Nanobody variants against a Prevotellaceae tetratricopeptide repeat protein

Target, a tetratricopeptide repeat protein (possibly one domain of it): MDLNDMNPVLLVAALTQQIAGQEKRAESCSEDAENKAALSKNLLRRGNLLMQMGDKEGAGKDMQRYLQLNPEKIEELTGEFKAEGREHCR

Starting nanobody: EVQLVESGGGLVQPGGSLRLSCAASGRTSSIGLMAWYRQAPGKGRELVAGIGWGGSTEYADSVKGRFTISRDNAKNTLYLQMNSLRPEDTAVYYCVAGRIGGSPEDPDSLDLVAYWGQGTLVTVSS

Predicted complex (target, then binder):
Amino acid sequence: MDLNDMNPVLLVAALTQQIAGQEKRAESCSEDAENKAALSKNLLRRGNLLMQMGDKEGAGKDMQRYLQLNPEKIEELTGEFKAEGREHCR
Amino acid sequence: EVQLVESGGGLVQPGGSLRLSCAASGRTSSIGLMAWYRQAPGKGRELVAGIGWGGSTEYADSVKGRFTISRDNAKNTLYLQMNSLRPEDTAVYYCVAGRIGGSPEDPDSLDLVAYWGQGTLVTVSS
Repeated sequence: MDLNDMNPVLLVAALTQQIAGQEKRAESCSEDAENKAALSKNLLRRGNLLMQMGDKEGAGKDMQRYLQLNPEKIEELTGEFKAEGREHCR
Repeated sequence: EVQLVESGGGLVQPGGSLRLSCAASGRTSSIGLMAWYRQAPGKGRELVAGIGWGGSTEYADSVKGRFTISRDNAKNTLYLQMNSLRPEDTAVYYCVAGRIGGSPEDPDSLDLVAYWGQGTLVTVSS
């Protein structure tokens, strides 16, 4: 078995399970930077696989979620950046 | 390359309506996300509405029930129908198209690549 030949459907399923757990964490603690970074990375990974499989709808949802988690990406593209204080989770 | 051109902005009275259009051209086959963002004077850009390939939609709370996003896949054109306009809707409205860039062999290289239109100004004032 070669991981590089792994079925994309199985990879998407594994990422979907990881993302579900990360989203649950985000609901209870939106300021967990480590979870946010991991969730953001997995959304791009799943979105990329979904594009390769022709599922543009699913990929688009992952991109939308990525932008919701990372609003500074929009401001970086405009050249305007405003840093705000962050609430810390318990 | 993807080019986006917005149109349909203008001056309108409170309670009025406008329909914005965004024509997409170029290499659009890799686009998985289309959306409208807006930027009011002195503020950052904020999401107004997004639409997925299968027609699923997302709206900012401030525009729900008043704005409708839609897409004509045959014309590669994104629309935003804006009804019951309020002075706080005054902004430059931007069309956005998104794809994932980077090397497929390196998951850590993946990032969102966004294409923006030039913007179309909407002014809601009596």

The site is largely helical. CDR1 and CDR2 of the starting binder meet the target between K56 and Q68, CDR3 covers a patch around target L44, M63 and Y66, and the framework rests on target I74. Numbering is sequential along each chain, with no antibody scheme, and residues belong to the binder unless marked as the target's. Nothing here is measured; all structures and outcomes are computed predictions. Each mutant is built on the current lead, initially the starting nanobody.

1. The complex bearing G52T is predicted to be looser than with the current lead. G52 in CDR2 only grazes target E57. The mutant cannot be placed reliably, so its contacts offer no explanation.

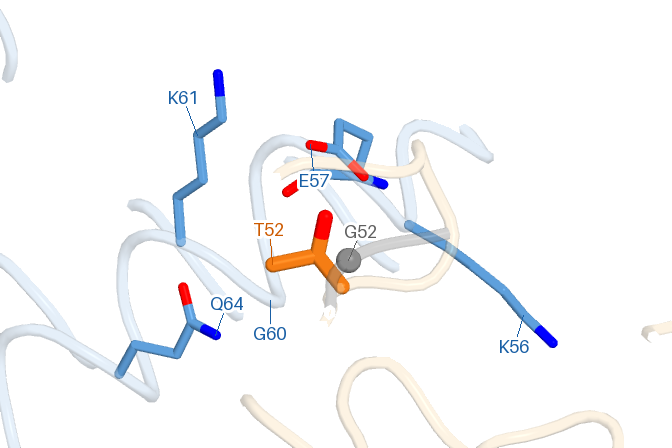
G52T laid onto the earlier design's pose, with the old residue gray, the new one orange and target K56, E57, G60, K61 and Q64 blue. The close-ups each come from a single predicted structure, whose polar contacts are dashed; the description keeps to bonds found in a majority of the models.

2. Introducing L33I is expected to leave binding intact. Either isomer at this CDR1 position lies against target M63 and Q64. S56 gains a hydrogen bond to target Q64, while L112 loses contact with target L67. L33 stays.

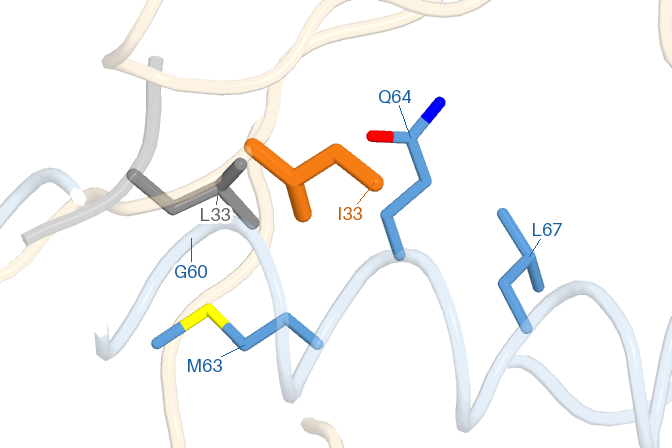
L33I with target G60, M63, Q64 and L67.

3. After W53S, G54D and S56R, the binder is predicted to hold the target far more loosely. In the current lead, all three CDR2 residues hydrogen-bond to target E57, and W53 rests on target K56 and E57. The mutant has no dependable pose, and no single substitution can be blamed.

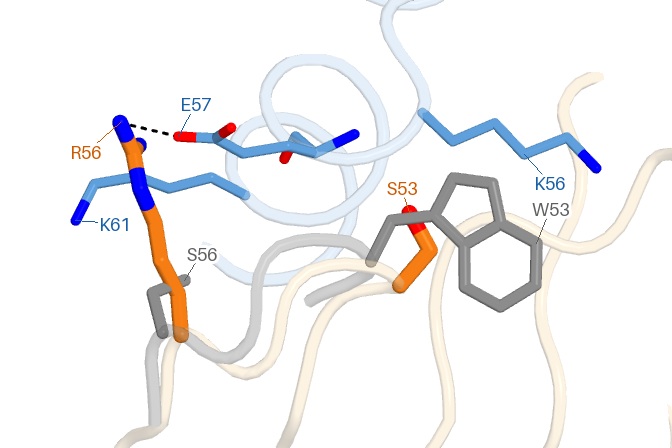
W53S and S56R with target K56, E57 and K61.

4. With G52T, E58N and E105D, the mutant is predicted to outperform the current lead, and all three are carried forward. T52 hydrogen-bonds to target E57 and fits against target G60, K61 and Q64. Position 58 switches its hydrogen bond from target Q68 to Q64, which the S56 backbone now also binds. Position 105 has no steady contact before or after. Since G52T alone does worse, any benefit from threonine seems to depend on its companions.

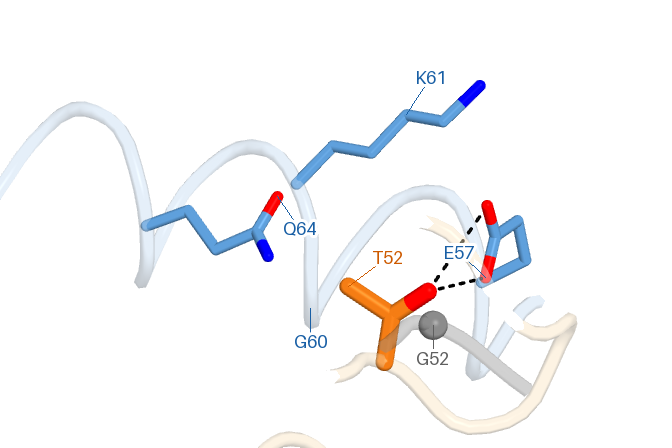
G52T with target E57, G60, K61 and Q64.

5. The computed binding call for L33I on this new lead is no change. Isoleucine keeps target M63 but trades target Q64 for G60, and framework R45 loses a backbone hydrogen bond to target E75. Either branched shape appears to serve, and L33 stays.

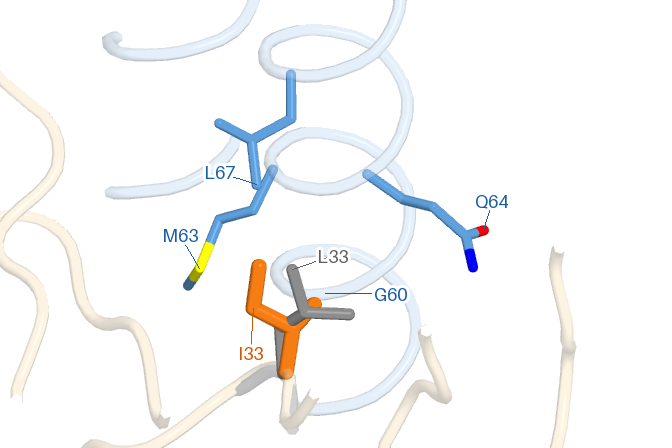
L33I beside target G60, M63, Q64 and L67.

6. The complex bearing S30G, I100A and L112F is predicted to be far looser. In the current lead, S30 brushes target M51, I100 covers target L44, G47, N48 and M63, and L112 meets target M63, Y66 and L67. Alanine may leave a gap and phenylalanine may crowd the patch, but the mutant has no reliable pose and the effects cannot be separated.

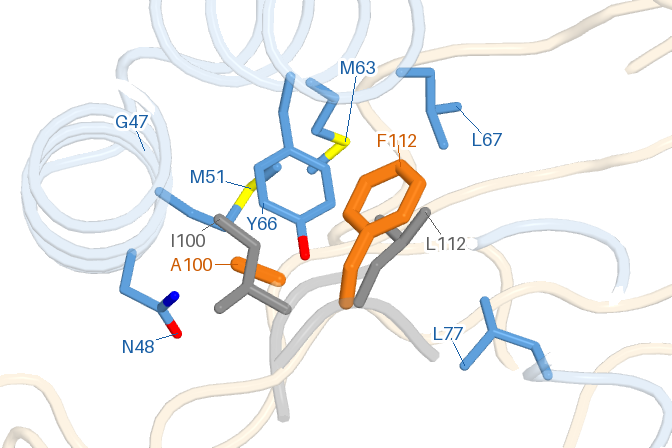
L112F and I100A with target G47, N48, M51, M63, Y66, L67 and L77.

7. Introducing G54S, I100V and D111L is expected to lower binding sharply. S54 adds contact with target E57, but the shorter V100 loses target L44 and G47, and L111 cannot keep the salt bridge to target K73. Losing that charge pair is a plausible cause, though it is not tested alone.

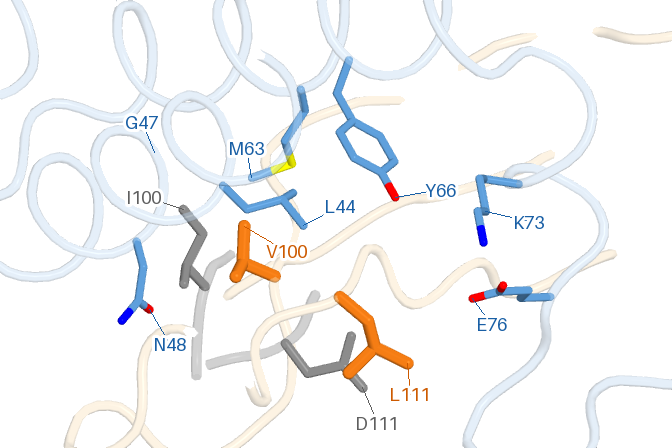
I100V and D111L with target L44, G47, N48, M63, Y66, K73 and E76.

8. After G50S, the modelled binder holds the target more tightly and becomes the current lead. Glycine hardly reaches target Q64, whereas serine hydrogen-bonds to it. A small hydroxyl seems to suit this amide, even though N58 loses its own bond to it and the binder's R45 backbone loses one to target E75.

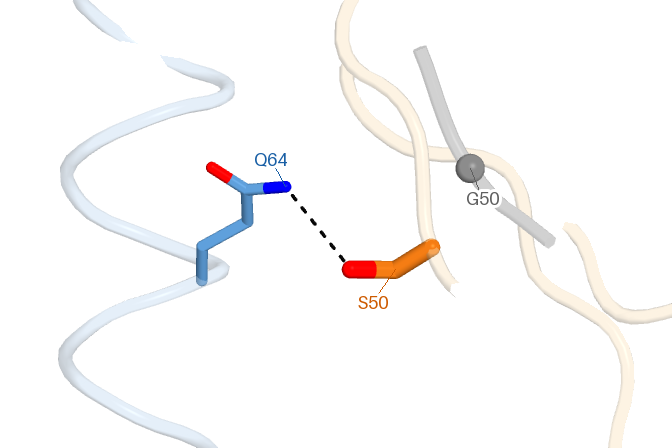
G50S with target Q64.

9. With S56Q, the mutant is predicted to match the current lead, which stays. Glutamine gives up serine's hydrogen bond to target E57, adds one to target Q64 and lies along target K61. Y37, L47 and N58 also gain contacts, with no evident net benefit.

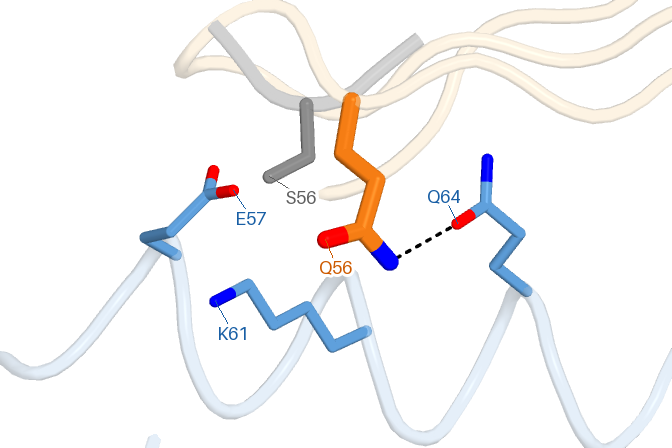
S56Q with target E57, K61 and Q64.

10. The computed binding call for S56R is no change. Arginine likewise trades the bond to target E57 for one to target Q64, and leans on target K61 and Q64. Its positive charge near that lysine may offset the added packing. S56 stays.

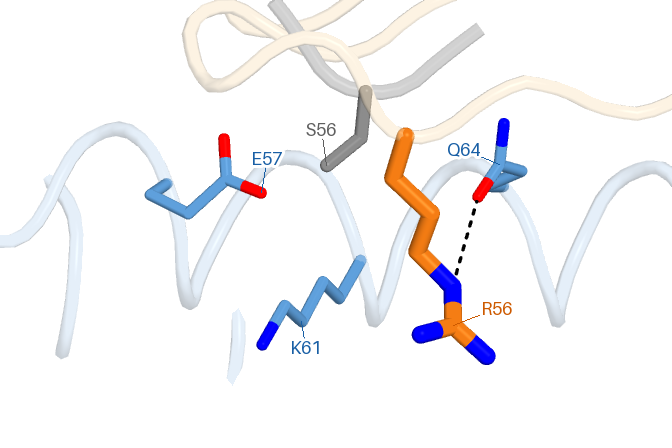
S56R with target E57, K61 and Q64.

11. The complex bearing I100E is predicted to be about as tight as with the current lead. Glutamate loses target L44 but still meets target G47, N48 and M63, perhaps through its methylene groups. New contacts from L33, Y37 and L47 may compensate, although S56 loses its bond to target E57. I100 stays.

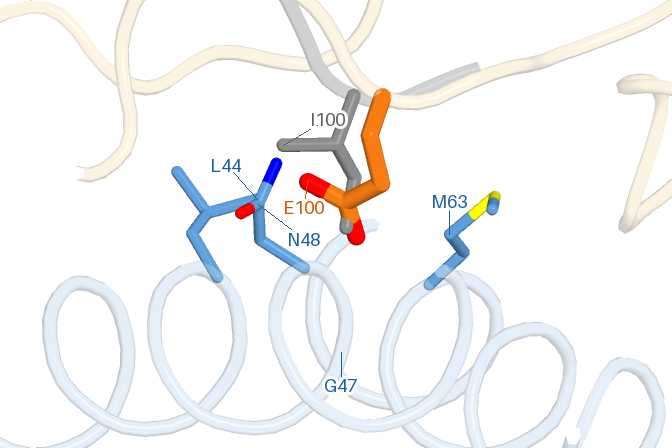
I100E with target L44, G47, N48 and M63.

12. Introducing G98L is expected to raise binding, and it is carried forward. Glycine in this CDR3 position skims target M63; leucine also reaches target L67 and L77, all lightly. L112 gains target L44, S56 gains target K61, and binder R45 regains its bond to target E75. Leucine may fill spare hydrophobic space and settle the surrounding interface.

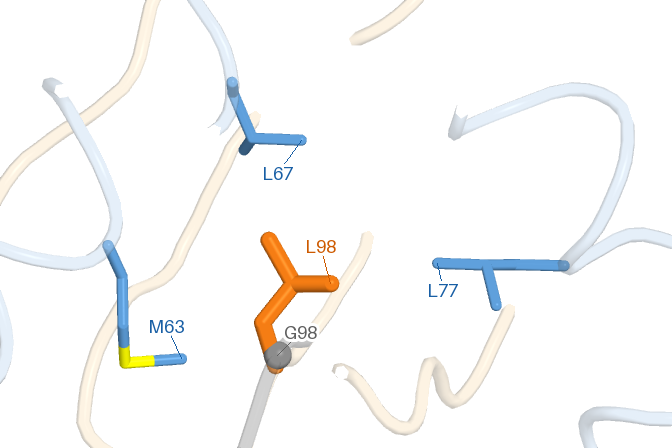
G98L with target M63, L67 and L77.

13. After I31D, L33V and I51Y, the binder is predicted to hold on far more loosely. D31 lies against target M51, and both it and S29 lose backbone hydrogen bonds to target K56. V33 trades target Q64 for G60, T52 loses target K61, and position 51 remains marginal. A disturbed CDR1 could explain the loss, but no substitution is isolated.

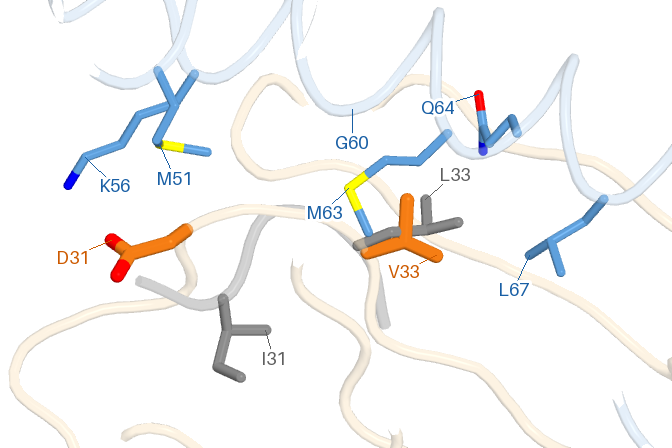
L33V and I31D with target M51, K56, G60, M63, Q64 and L67.

14. With I31M, the mutant is expected to match the current lead. Methionine only brushes target M51, its backbone lacks the I31 bond to target K56, and S56 loses contact with target K61. These contacts appear dispensable here. I31 stays.

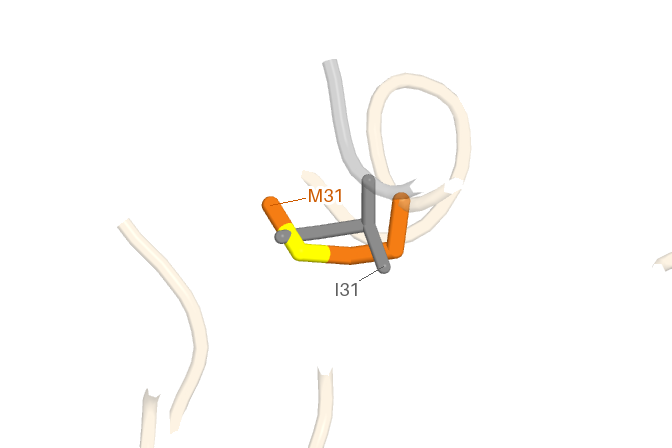
I31M, with no target residue near enough to draw.

15. The computed binding call for W53R is a large loss. Like tryptophan, arginine lies against target K56, but it brings like charges together. The pose shifts, and despite new framework contacts, I31 and S56 lose their bonds to target K56 and E57, respectively. Repulsion is a likely cause.

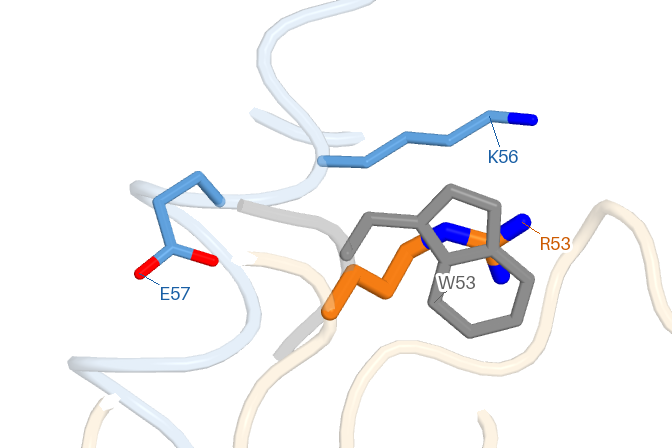
W53R with target K56 and E57.

16. The complex bearing N58H is predicted to be no different from that of the current lead. N58 now only skirts target Q64 and Q68. The histidine packs against target Q68 without apparent benefit, so N58 stays.

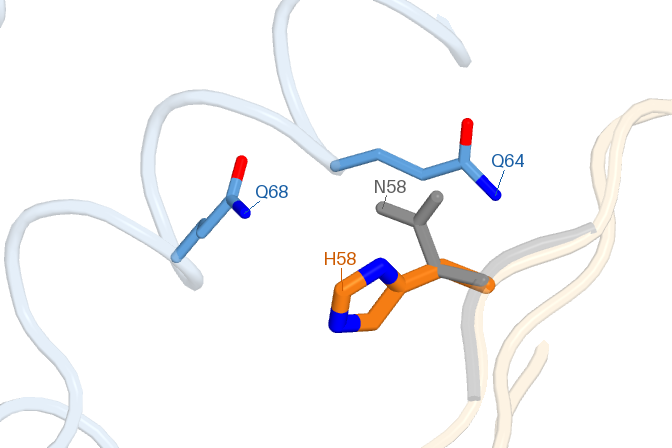
N58H with target Q64 and Q68.

17. Introducing W53S is expected to leave binding intact, and W53 stays. Serine gives up the packing against target K56, and I31 loses its backbone bond there. The ring thus seems optional, which supports charge as the trouble with W53R. With S56R also tolerated, suspicion in mutant 3 falls on G54D or the combination, although the backgrounds differ.

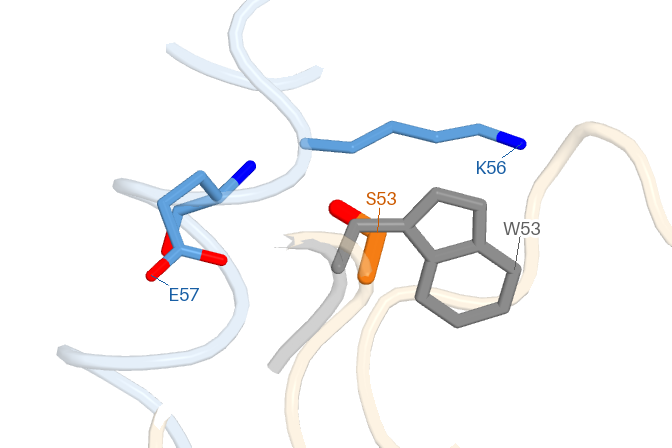
W53S with target K56 and E57.

The best design overall is mutant 12, which carries G50S, G52T, E58N, G98L and E105D. It is predicted to bind far better than the start, with a confidently modelled interface.

Its sequence: EVQLVESGGGLVQPGGSLRLSCAASGRTSSIGLMAWYRQAPGKGRELVASITWGGSTNYADSVKGRFTISRDNAKNTLYLQMNSLRPEDTAVYYCVALRIGGSPDDPDSLDLVAYWGQGTLVTVSS

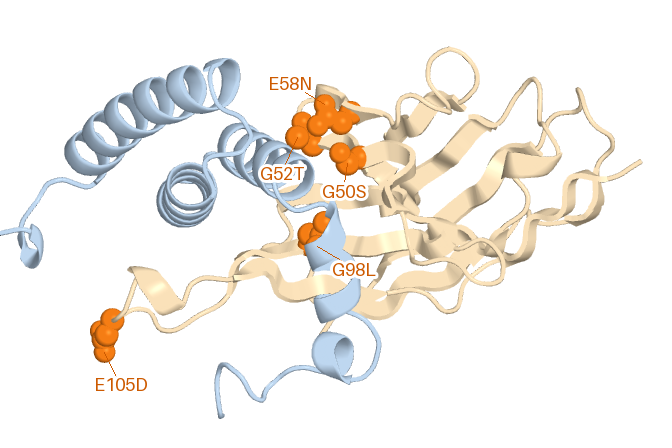
The final complex, with the target pale blue, the binder pale orange and side chains that differ from the start as orange spheres.

Against this target, the predictions favor aliphatic side chains over the patch formed by target L44, M63, Y66, L67 and L77. L33, I100, L110 and L112 do the packing, with L98 in light contact. Acidic D108 and D111 pair with target R45 and K73, while framework Y37, R45 and W116 hold the target stretch from I74 to T78. In CDR2, the predictions favor small hydrogen-bonding residues facing target E57 and Q64: serine at 50, and threonine at 52 in the company of N58 and D105.

Positions 31, 33, 53, 56, 58 and 100 each tolerate at least one replacement, without predicted gain. The clearest thing to avoid is a positive charge at 53, beside target K56. On the less direct evidence of combined substitutions, the predictions also favor keeping the D111 salt bridge, the side-chain sizes at 100 and 112, glycine at 54, and CDR1 backbone contact with target K56.